A nanobody against a DUF488 protein

The surface in question lay on a DUF488 domain-containing protein from Planctomycetota, where strands, flanking helices and loops brought hydrophobic and charged side chains together. Nothing was tested at the bench: the structures and all effects on binding were a model's predictions.

Target: MSVGIKTKSIYDEGTPGEGFRLLVMRRWPRGIRKTRIDEWDRDLSPSLGLLNDWIKKKIHFKEFKKRYVNEMRGSLQRQKIQLLAERAEKETIILLCHEEEDTYCHRKMLKELIDKCR

Starting nanobody: QVQLVETGGGLVQAGGSLRLSCAASGNISLISTMGWFRQAPGKQRELVAAINSTGMTDYADSVKGRFTISRDNTKGSVYLQMNSLKPEDTAVYYCAARWFLLPRDSYNYWGRGTQVTVSS

Computed backbone of the complex, before any changes:
């Protein structure tokens, strides 16, 4: 029995009972049926401005991480992170976004932020 | 800190239609799921329809094909289109909302209800 926060690409195969599936993206991912997701949250994803700067290579990962963490200090974001931390004490939550790898993805940073509240 | 206000109830003949509206106000950004429940005299309150943040819907078997729930996420409004109404649909209809990450059956905000009466 493993509870807590896990991260996964939305394009990886889901398994029955894997946990509560939270999509953290600004736009709905192409080719994904709504039944794949338990909840869609845009507020815990990077802002469109931040994403644009990252995609257009206007900033490096160090600056992307700094700005993302700062965005997650907003009042709404802190409330949602606290709720996620509380729920993760009792069940597995799967953070989903489109990136294949965690290394440069906000879902890993979000997991770290939630784990610090636990 | 969320208020829910239902409108659109009333008296209608069997076979008719009504559209219920529910307006949410206050701190609505944490609401994940909205829905409609109903309670007839002497019966337990039951789920009629719900719609979550992804637009997925759930309906009671007794209303499938006749009722349609829809949601305007930007306004925090939810609607119930009720067609082909039957006398057994007579009840007080309640709008309900569930906060982000509460258990699926745990609605924590409720409207005061609106009466729907279907006459034969």
């Amino acid at each position: 029995m493993s509870v807590g926060i896990k991260t996964k690409s939305i394009y990886d195969e889901g398994t029955p009972g894997e946990g509560f599936r939270l999509l953290v993206m600004r736009r709905w991912p192409r080719g994904i049926r709504k039944t794949r997701i338990d909840e869609w949250d845009r507020d815990l994803s990077p802002s469109l401005g931040l994403l644009n700067d990252w995609i257009k290579k206007k900033i490096h990962f160090k600056e992307f991480k700094k700005r993302y963490v700062n965005e997650m200090r907003g009042s709404l974001q802190r409330q949602k992170i606290q709720l996620l931390a509380e729920r993760a004490e009792k069940e597995t939550i799967i953070l989903l976004c489109h990136e294949e790898e965690d290394t440069y993805c906000h879902r890993k940073m979000l997991k770290e932020l939630i784990d610090k509240c636990r | 800190q969320v208020q829910l206000v239902e409108t659109g109830g009333g008296l209608v003949q069997a076979g008719g239609s009504l559209r219920l509206s529910c307006a949410a106000s206050g701190n609505i950004s944490l609401i994940s799921t909205m829905g409609w429940f109903r309670q007839a005299p002497g019966k337990q309150r039951e789920l009629v329809a719900a719609i979550n943040s992804t637009g997925m819907t759930d309906y009671a078997d007794s209303v499938k094909g006749r009722f349609t729930i829809s949601r305007d996420n930007t306004k925090g409004s939810v609607y119930l289109q009720m067609n082909s109404l039957k006398p057994e649909d007579t009840a007080v209809y309640y709008c309900a909302a569930r906060w982000f990450l509460l258990p699926r059956d745990s609605y924590n905000y409720w409207g005061r209800g609106t009466q729907v009466t279907v006459s034969s």

Residues were numbered sequentially along each chain, without an antibody scheme. Every substitution was made in the nanobody, and each trial was compared with the working design, the best so far.

1. Leu30→Ile in CDR1 came with Phe100→Leu in CDR3. Neither original residue had known partners, since the starting nanobody could not be placed reliably on the target. With this pair, the binder was predicted to bind less avidly. It remained unplaced, so contacts offered no explanation.

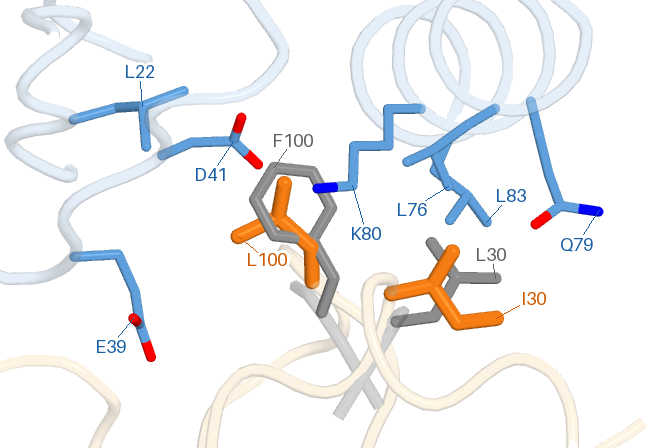
Leu30→Ile and Phe100→Leu near target Glu39, Asp41 and Lys80, with old side chains gray, new ones orange and target residues blue. Each close-up shows one of several predicted models, with close polar atoms joined by dashes; the discussion ignores those that don't recur across predictions.

2. Leu30→Gly and Leu101→Gln replaced two leucines whose contacts were likewise unknown. Judged against the working design, they conferred diminished predicted binding. The position stayed uncertain, though losing hydrophobic surface may have mattered.

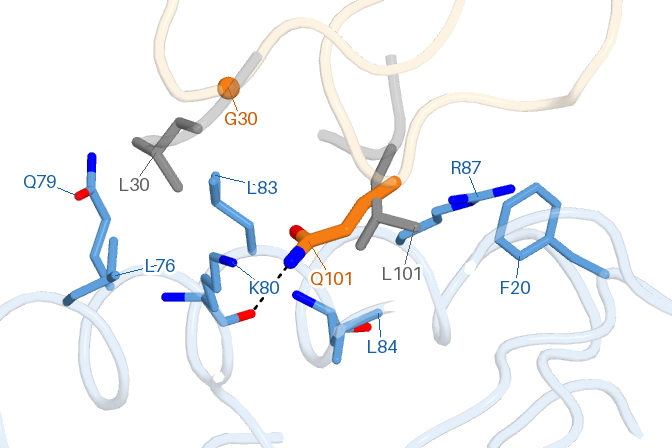
Leu30→Gly and Leu101→Gln near target Phe20, Leu83 and Leu84.

3. Thr54→Tyr changed a CDR2 residue with no established partners. The modeled complex suggested tighter binding, and the substitution was kept. The nanobody now had a definite position, with Tyr54 against target Trp40 and Arg42, hydrogen bonding to the Arg42 and Asp43 backbone and to the Asp43 side chain. A broad ring with a polar tip plausibly supplied an anchor beyond threonine's reach.

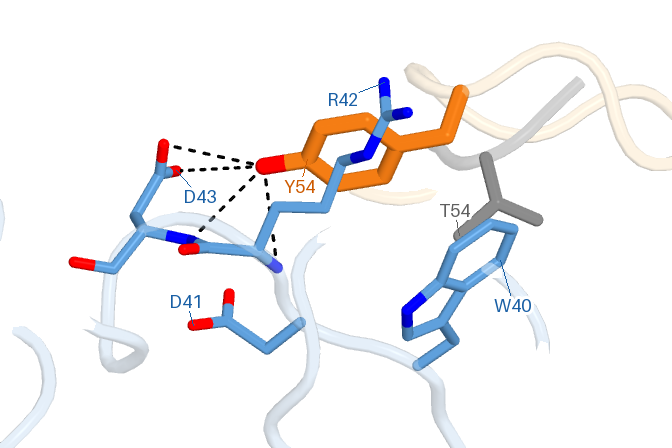
Thr54→Tyr beside target Trp40, Arg42 and Asp43.

4. Arg98→Tyr replaced a CDR3 residue that formed a salt bridge with target Glu39. Following this substitution, the binder was expected to bind less tightly. Its placement became uncertain again, perhaps because a neutral ring could not replace the charge pair.

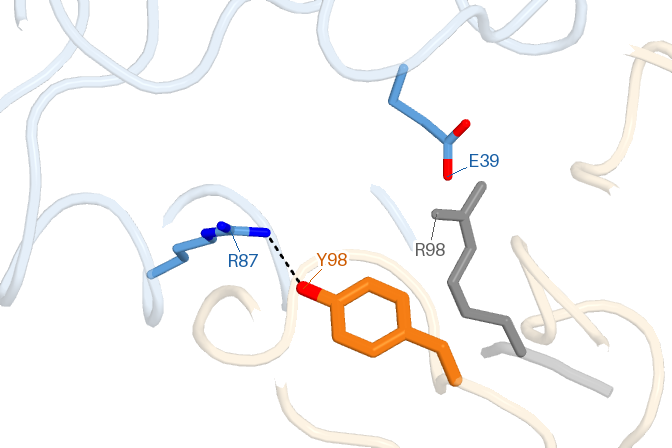
Arg98→Tyr with target Glu39 and Arg87.

5. Leu30→Asp, Ser32→Ala and Phe100→Trp came together. On the target, Leu30 had rested against Lys80 and Leu83, Ser32 had grazed Glu39, and Phe100 had met Asp41, Lys80 and Leu84. When binding was computed, the result was a large loss, with no dependable docking. A charge beside Leu83, a missing hydroxyl or an oversized ring could each have contributed.

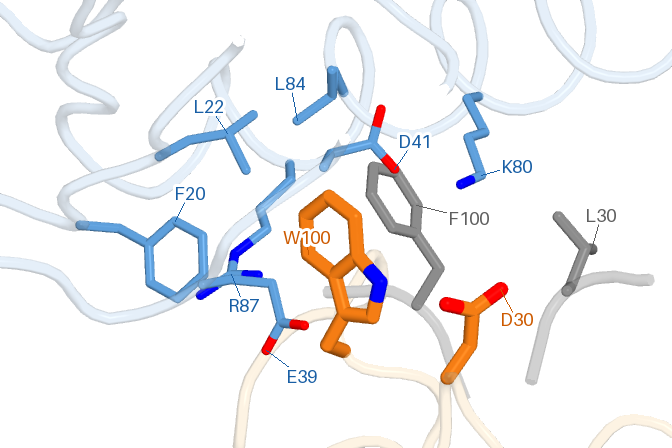
Leu30→Asp and Phe100→Trp near target Asp41, Lys80 and Leu84.

6. Phe100→Tyr was paired with Leu101→Met, whose leucine had lain against target Phe20, Leu83 and Leu84. It seemed that the pair left predicted affinity higher, and both were carried forward. Tyr100 met target Glu39, Asp41, Lys80 and Leu83, and its hydroxyl allowed a hydrogen bond to Asp41. Met101 nestled among target Phe20, Leu22, Leu84 and Ile93 and against Glu39, its backbone hydrogen bonding to Glu39 and Arg87. This trial alone could not divide the credit.

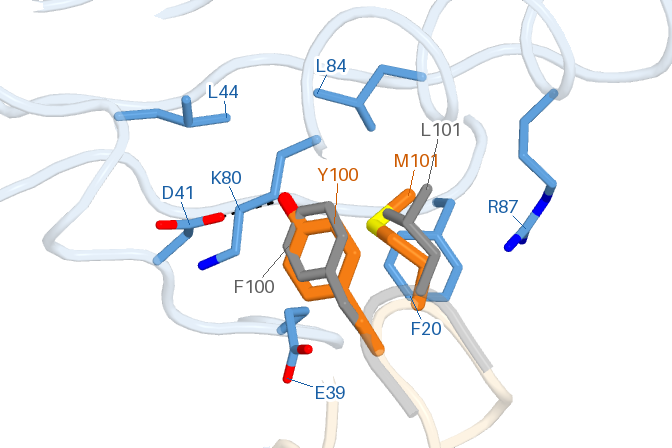
Phe100→Tyr and Leu101→Met among target Phe20, Glu39, Asp41 and Leu84.

7. Leu30→Ile accompanied Arg104→Met in CDR3. Leu30 had touched target Lys80, while Arg104 had lain along Lys34 and hydrogen bonded to the Lys34 and Ile37 backbone. With these substitutions, the modeled binder bound far less avidly and had no settled position. Methionine's side chain could not donate those bonds, but Ile30 may have shared the blame.

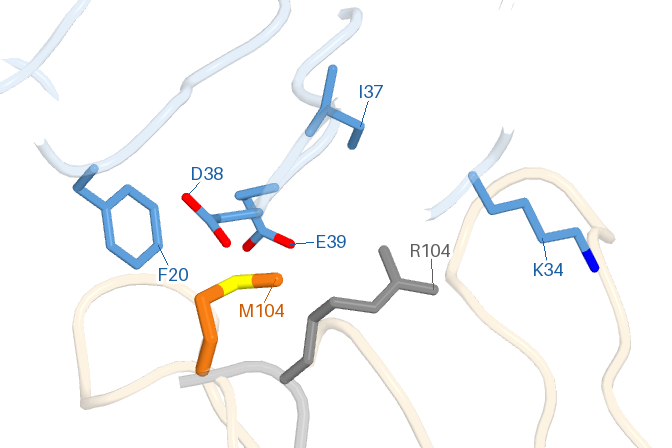
Arg104→Met near target Lys34, Ile37 and Asp38.

8. Met101→Leu restored the original residue in the hydrophobic patch around target Phe20 and Leu84. Judged against the working design, it conferred essentially no change in predicted binding, and methionine stayed. Leucine kept the backbone bonds and met Leu83 and Arg87 in place of Leu22 and Ile93, while the binder's Arg104 lost its bond to Ile37. Either side chain apparently sufficed, which pointed to Tyr100 as the source of the gain in trial 6.

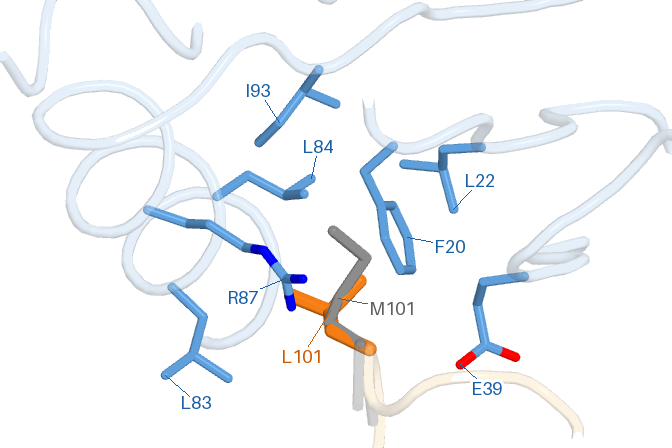
Met101→Leu among target Phe20, Leu22, Leu83, Leu84 and Ile93.

9. Met56→Val shortened a CDR2 side chain that had spanned target Trp28, Lys34 and Trp40. The modeled complex suggested looser binding. Valine reached only Lys34, and the binder's Tyr54 lost hold of Arg42. New contacts elsewhere did not compensate, so methionine's reach to the tryptophans probably mattered.

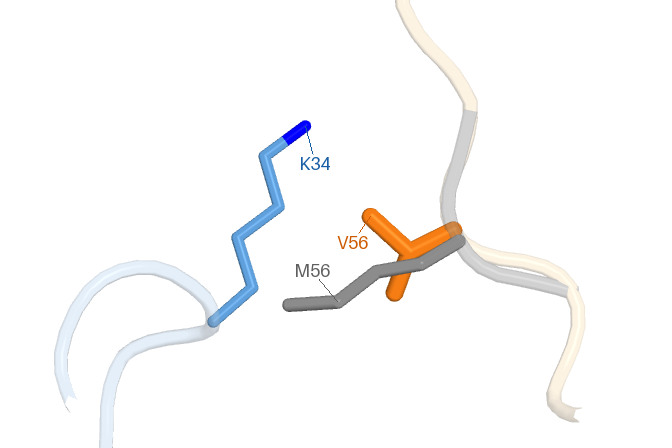
Met56→Val beside target Lys34.

10. Asp58→Tyr in CDR2 joined Tyr100→His and Met101→Trp. Asp58 had only brushed target Lys34, whereas Tyr100 bonded to Asp41 and Met101 occupied the hydrophobic patch. Following these substitutions, the binder was expected to bind far less tightly. No reliable arrangement emerged. Histidine may have been too short or tryptophan too bulky, but none of the changes was tested alone.

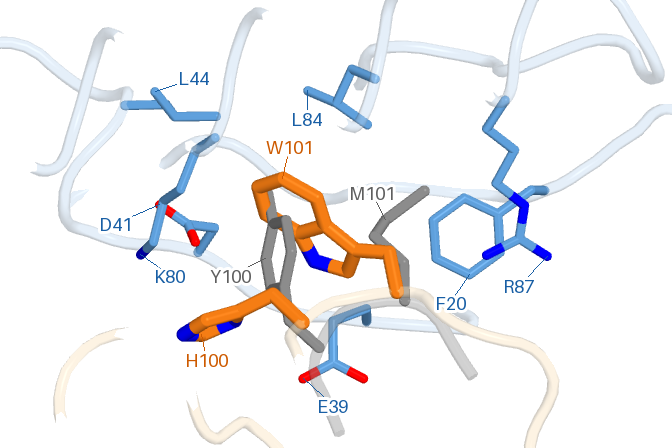
Tyr100→His and Met101→Trp near target Phe20, Asp41 and Leu84.

11. Tyr54→Asp came with Met101→Leu. The tyrosine had covered target Trp40, Asp41 and Arg42, bonding to the Arg42 backbone, and the methionine had sat in its patch. The computed result for binding was a loss. Asp54 still touched Trp40 and formed a salt bridge with Arg42, but the backbone bond disappeared, as did the bond from binder Ser32 to Glu39. Since Leu101 alone had been neutral, the charge pair was probably a poor exchange for tyrosine.

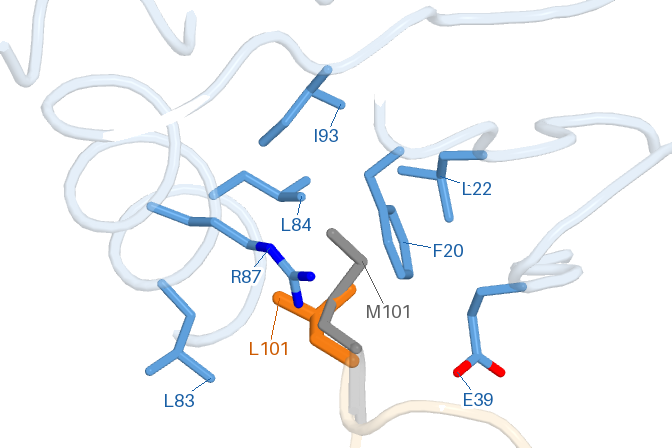
Met101→Leu with target Phe20, Leu83, Leu84 and Arg87.

12. Tyr54→Asp was next combined with Arg104→Trp, replacing residues that bonded to the target backbone at Arg42 and at Lys34 and Ile37, respectively. The pair appeared to leave predicted affinity much lower, and the nanobody could no longer be placed. Asp54 had allowed docking in trial 11, so suspicion fell on the bulky tryptophan, or on losing both anchors at once.

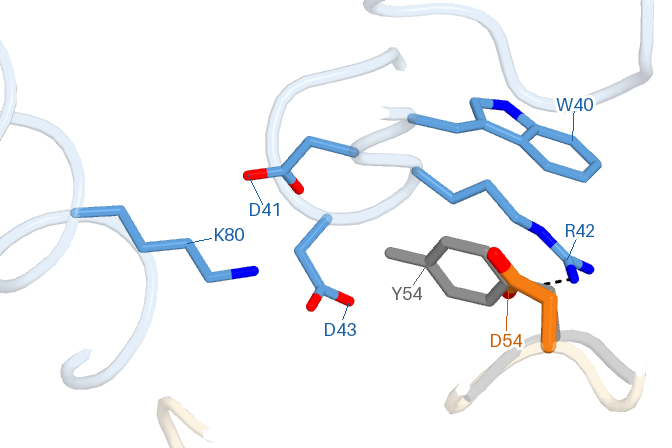
Tyr54→Asp near target Trp40, Arg42 and Asp43.

13. Leu102→Ala trimmed a CDR3 residue that had only skimmed target Phe20 and Arg87. With alanine, the binder was predicted to bind more avidly, and this became the working design. Ala102 made only faint contact with Phe20, Asp38 and Glu39. Elsewhere, binder Leu30 reached Gln79 and Arg98 bonded to the Asp38 backbone, while Ser32 and Arg104 lost hydrogen bonds. The loop may have settled better, but the contacts did not clearly explain the gain.

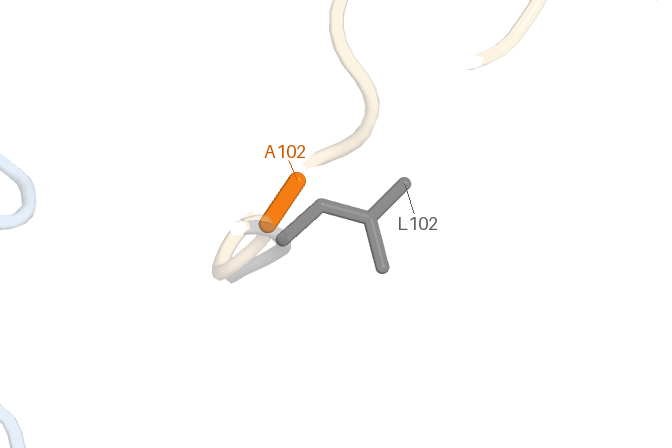
Leu102→Ala, with no target residue near enough to be drawn.

14. Tyr54→Pro and Arg104→Gly replaced residues lying against target Trp40 and Arg42, and Thr35 and Asp38, respectively. Judged against the working design, they conferred diminished predicted binding. Pro54 retained only Trp40, and Gly104 made no lasting contact. The binder's Arg98 also came near the like-charged Arg87, and Met101 lost its backbone bond to Glu39. Either substitution could have loosened the fit.

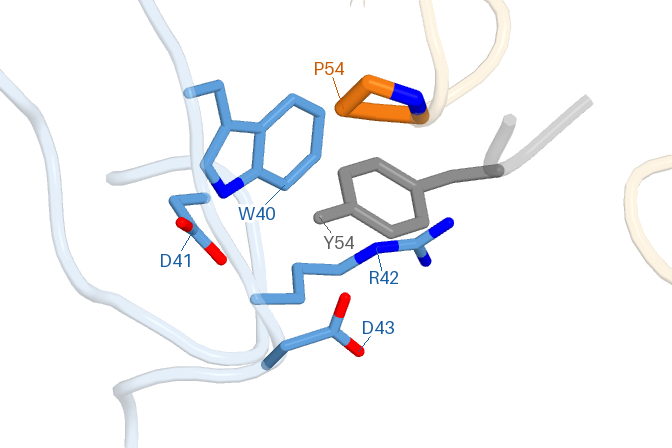
Tyr54→Pro beside target Trp40 and Arg42.

15. Trp99→Thr changed a CDR3 residue in only glancing contact with target Glu39 and Leu83. The modeled complex suggested much looser binding. Thr99 had no consistent partner, binder Arg98 lost its bond to Asp38, and Met101 lost Leu22 and its bond to Glu39. Position 99 therefore seemed to act through the shape of the loop.

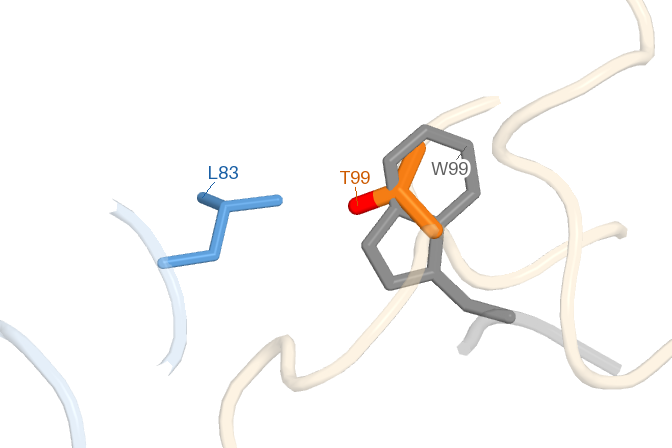
Trp99→Thr near target Leu83.

16. Leu30→Phe, Ser53→Arg in CDR2 and Trp99→Pro came together. Leu30 had touched target Gln79 and Lys80, Ser53 had no regular partner, and Trp99 sat at the margin. Following these substitutions, the binder was expected to bind more tightly, and all were kept. Phe30 spread over target Leu76, Gln79, Lys80 and Leu83, Arg53 grazed Asp43, and Pro99 grazed Glu39, to which binder Ser32 bonded again. The ring may have covered the helix better, and proline may have braced the loop as threonine could not, but neither effect was isolated.

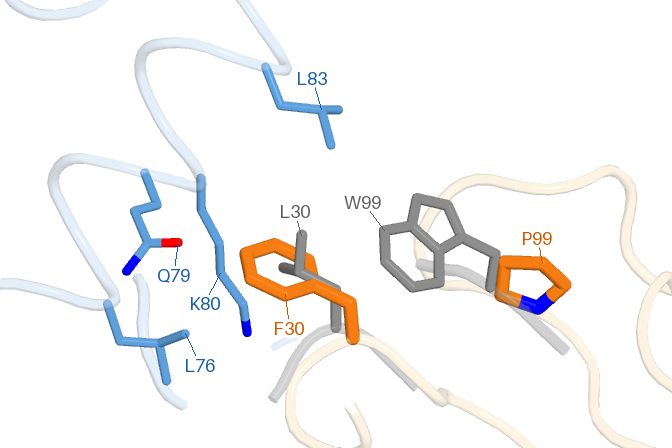
Leu30→Phe and Trp99→Pro with target Leu76, Gln79, Lys80 and Leu83.

That design was the best overall, with a confidently modeled interface and far better predicted binding than the start. It carried Phe30, Arg53, Tyr54, Pro99, Tyr100, Met101 and Ala102.

Final nanobody: QVQLVETGGGLVQAGGSLRLSCAASGNISFISTMGWFRQAPGKQRELVAAINRYGMTDYADSVKGRFTISRDNTKGSVYLQMNSLKPEDTAVYYCAARPYMAPRDSYNYWGRGTQVTVSS

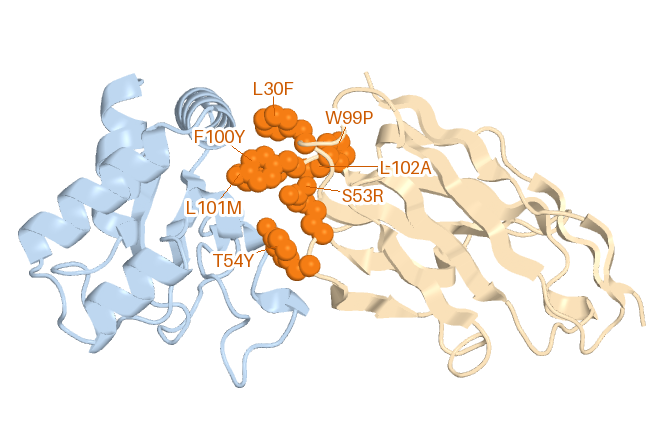
The final complex, with the target pale blue, the binder pale orange and side chains differing from the start as orange spheres.

So what did this target want? The predictions favored a binder with tyrosine at 54 against target Trp40 and Arg42, tyrosine at 100 bonding to Asp41, and methionine or leucine at 101 in the patch around Phe20 and Leu84. Around these, they favored a long Met56 reaching the target's tryptophans, Arg98 pairing with Glu39, and a small residue at 102. With less certainty, they supported Phe30 on the helix, Ser32 bonding to Glu39, Pro99 in the loop, and Arg104 by Ile37 and Asp38. They argued against shortening 54 or 56, replacing Arg98 with tyrosine and placing threonine at 99. Tryptophan at 100, 101 or 104 also looked unpromising, though it was only ever tried alongside other substitutions.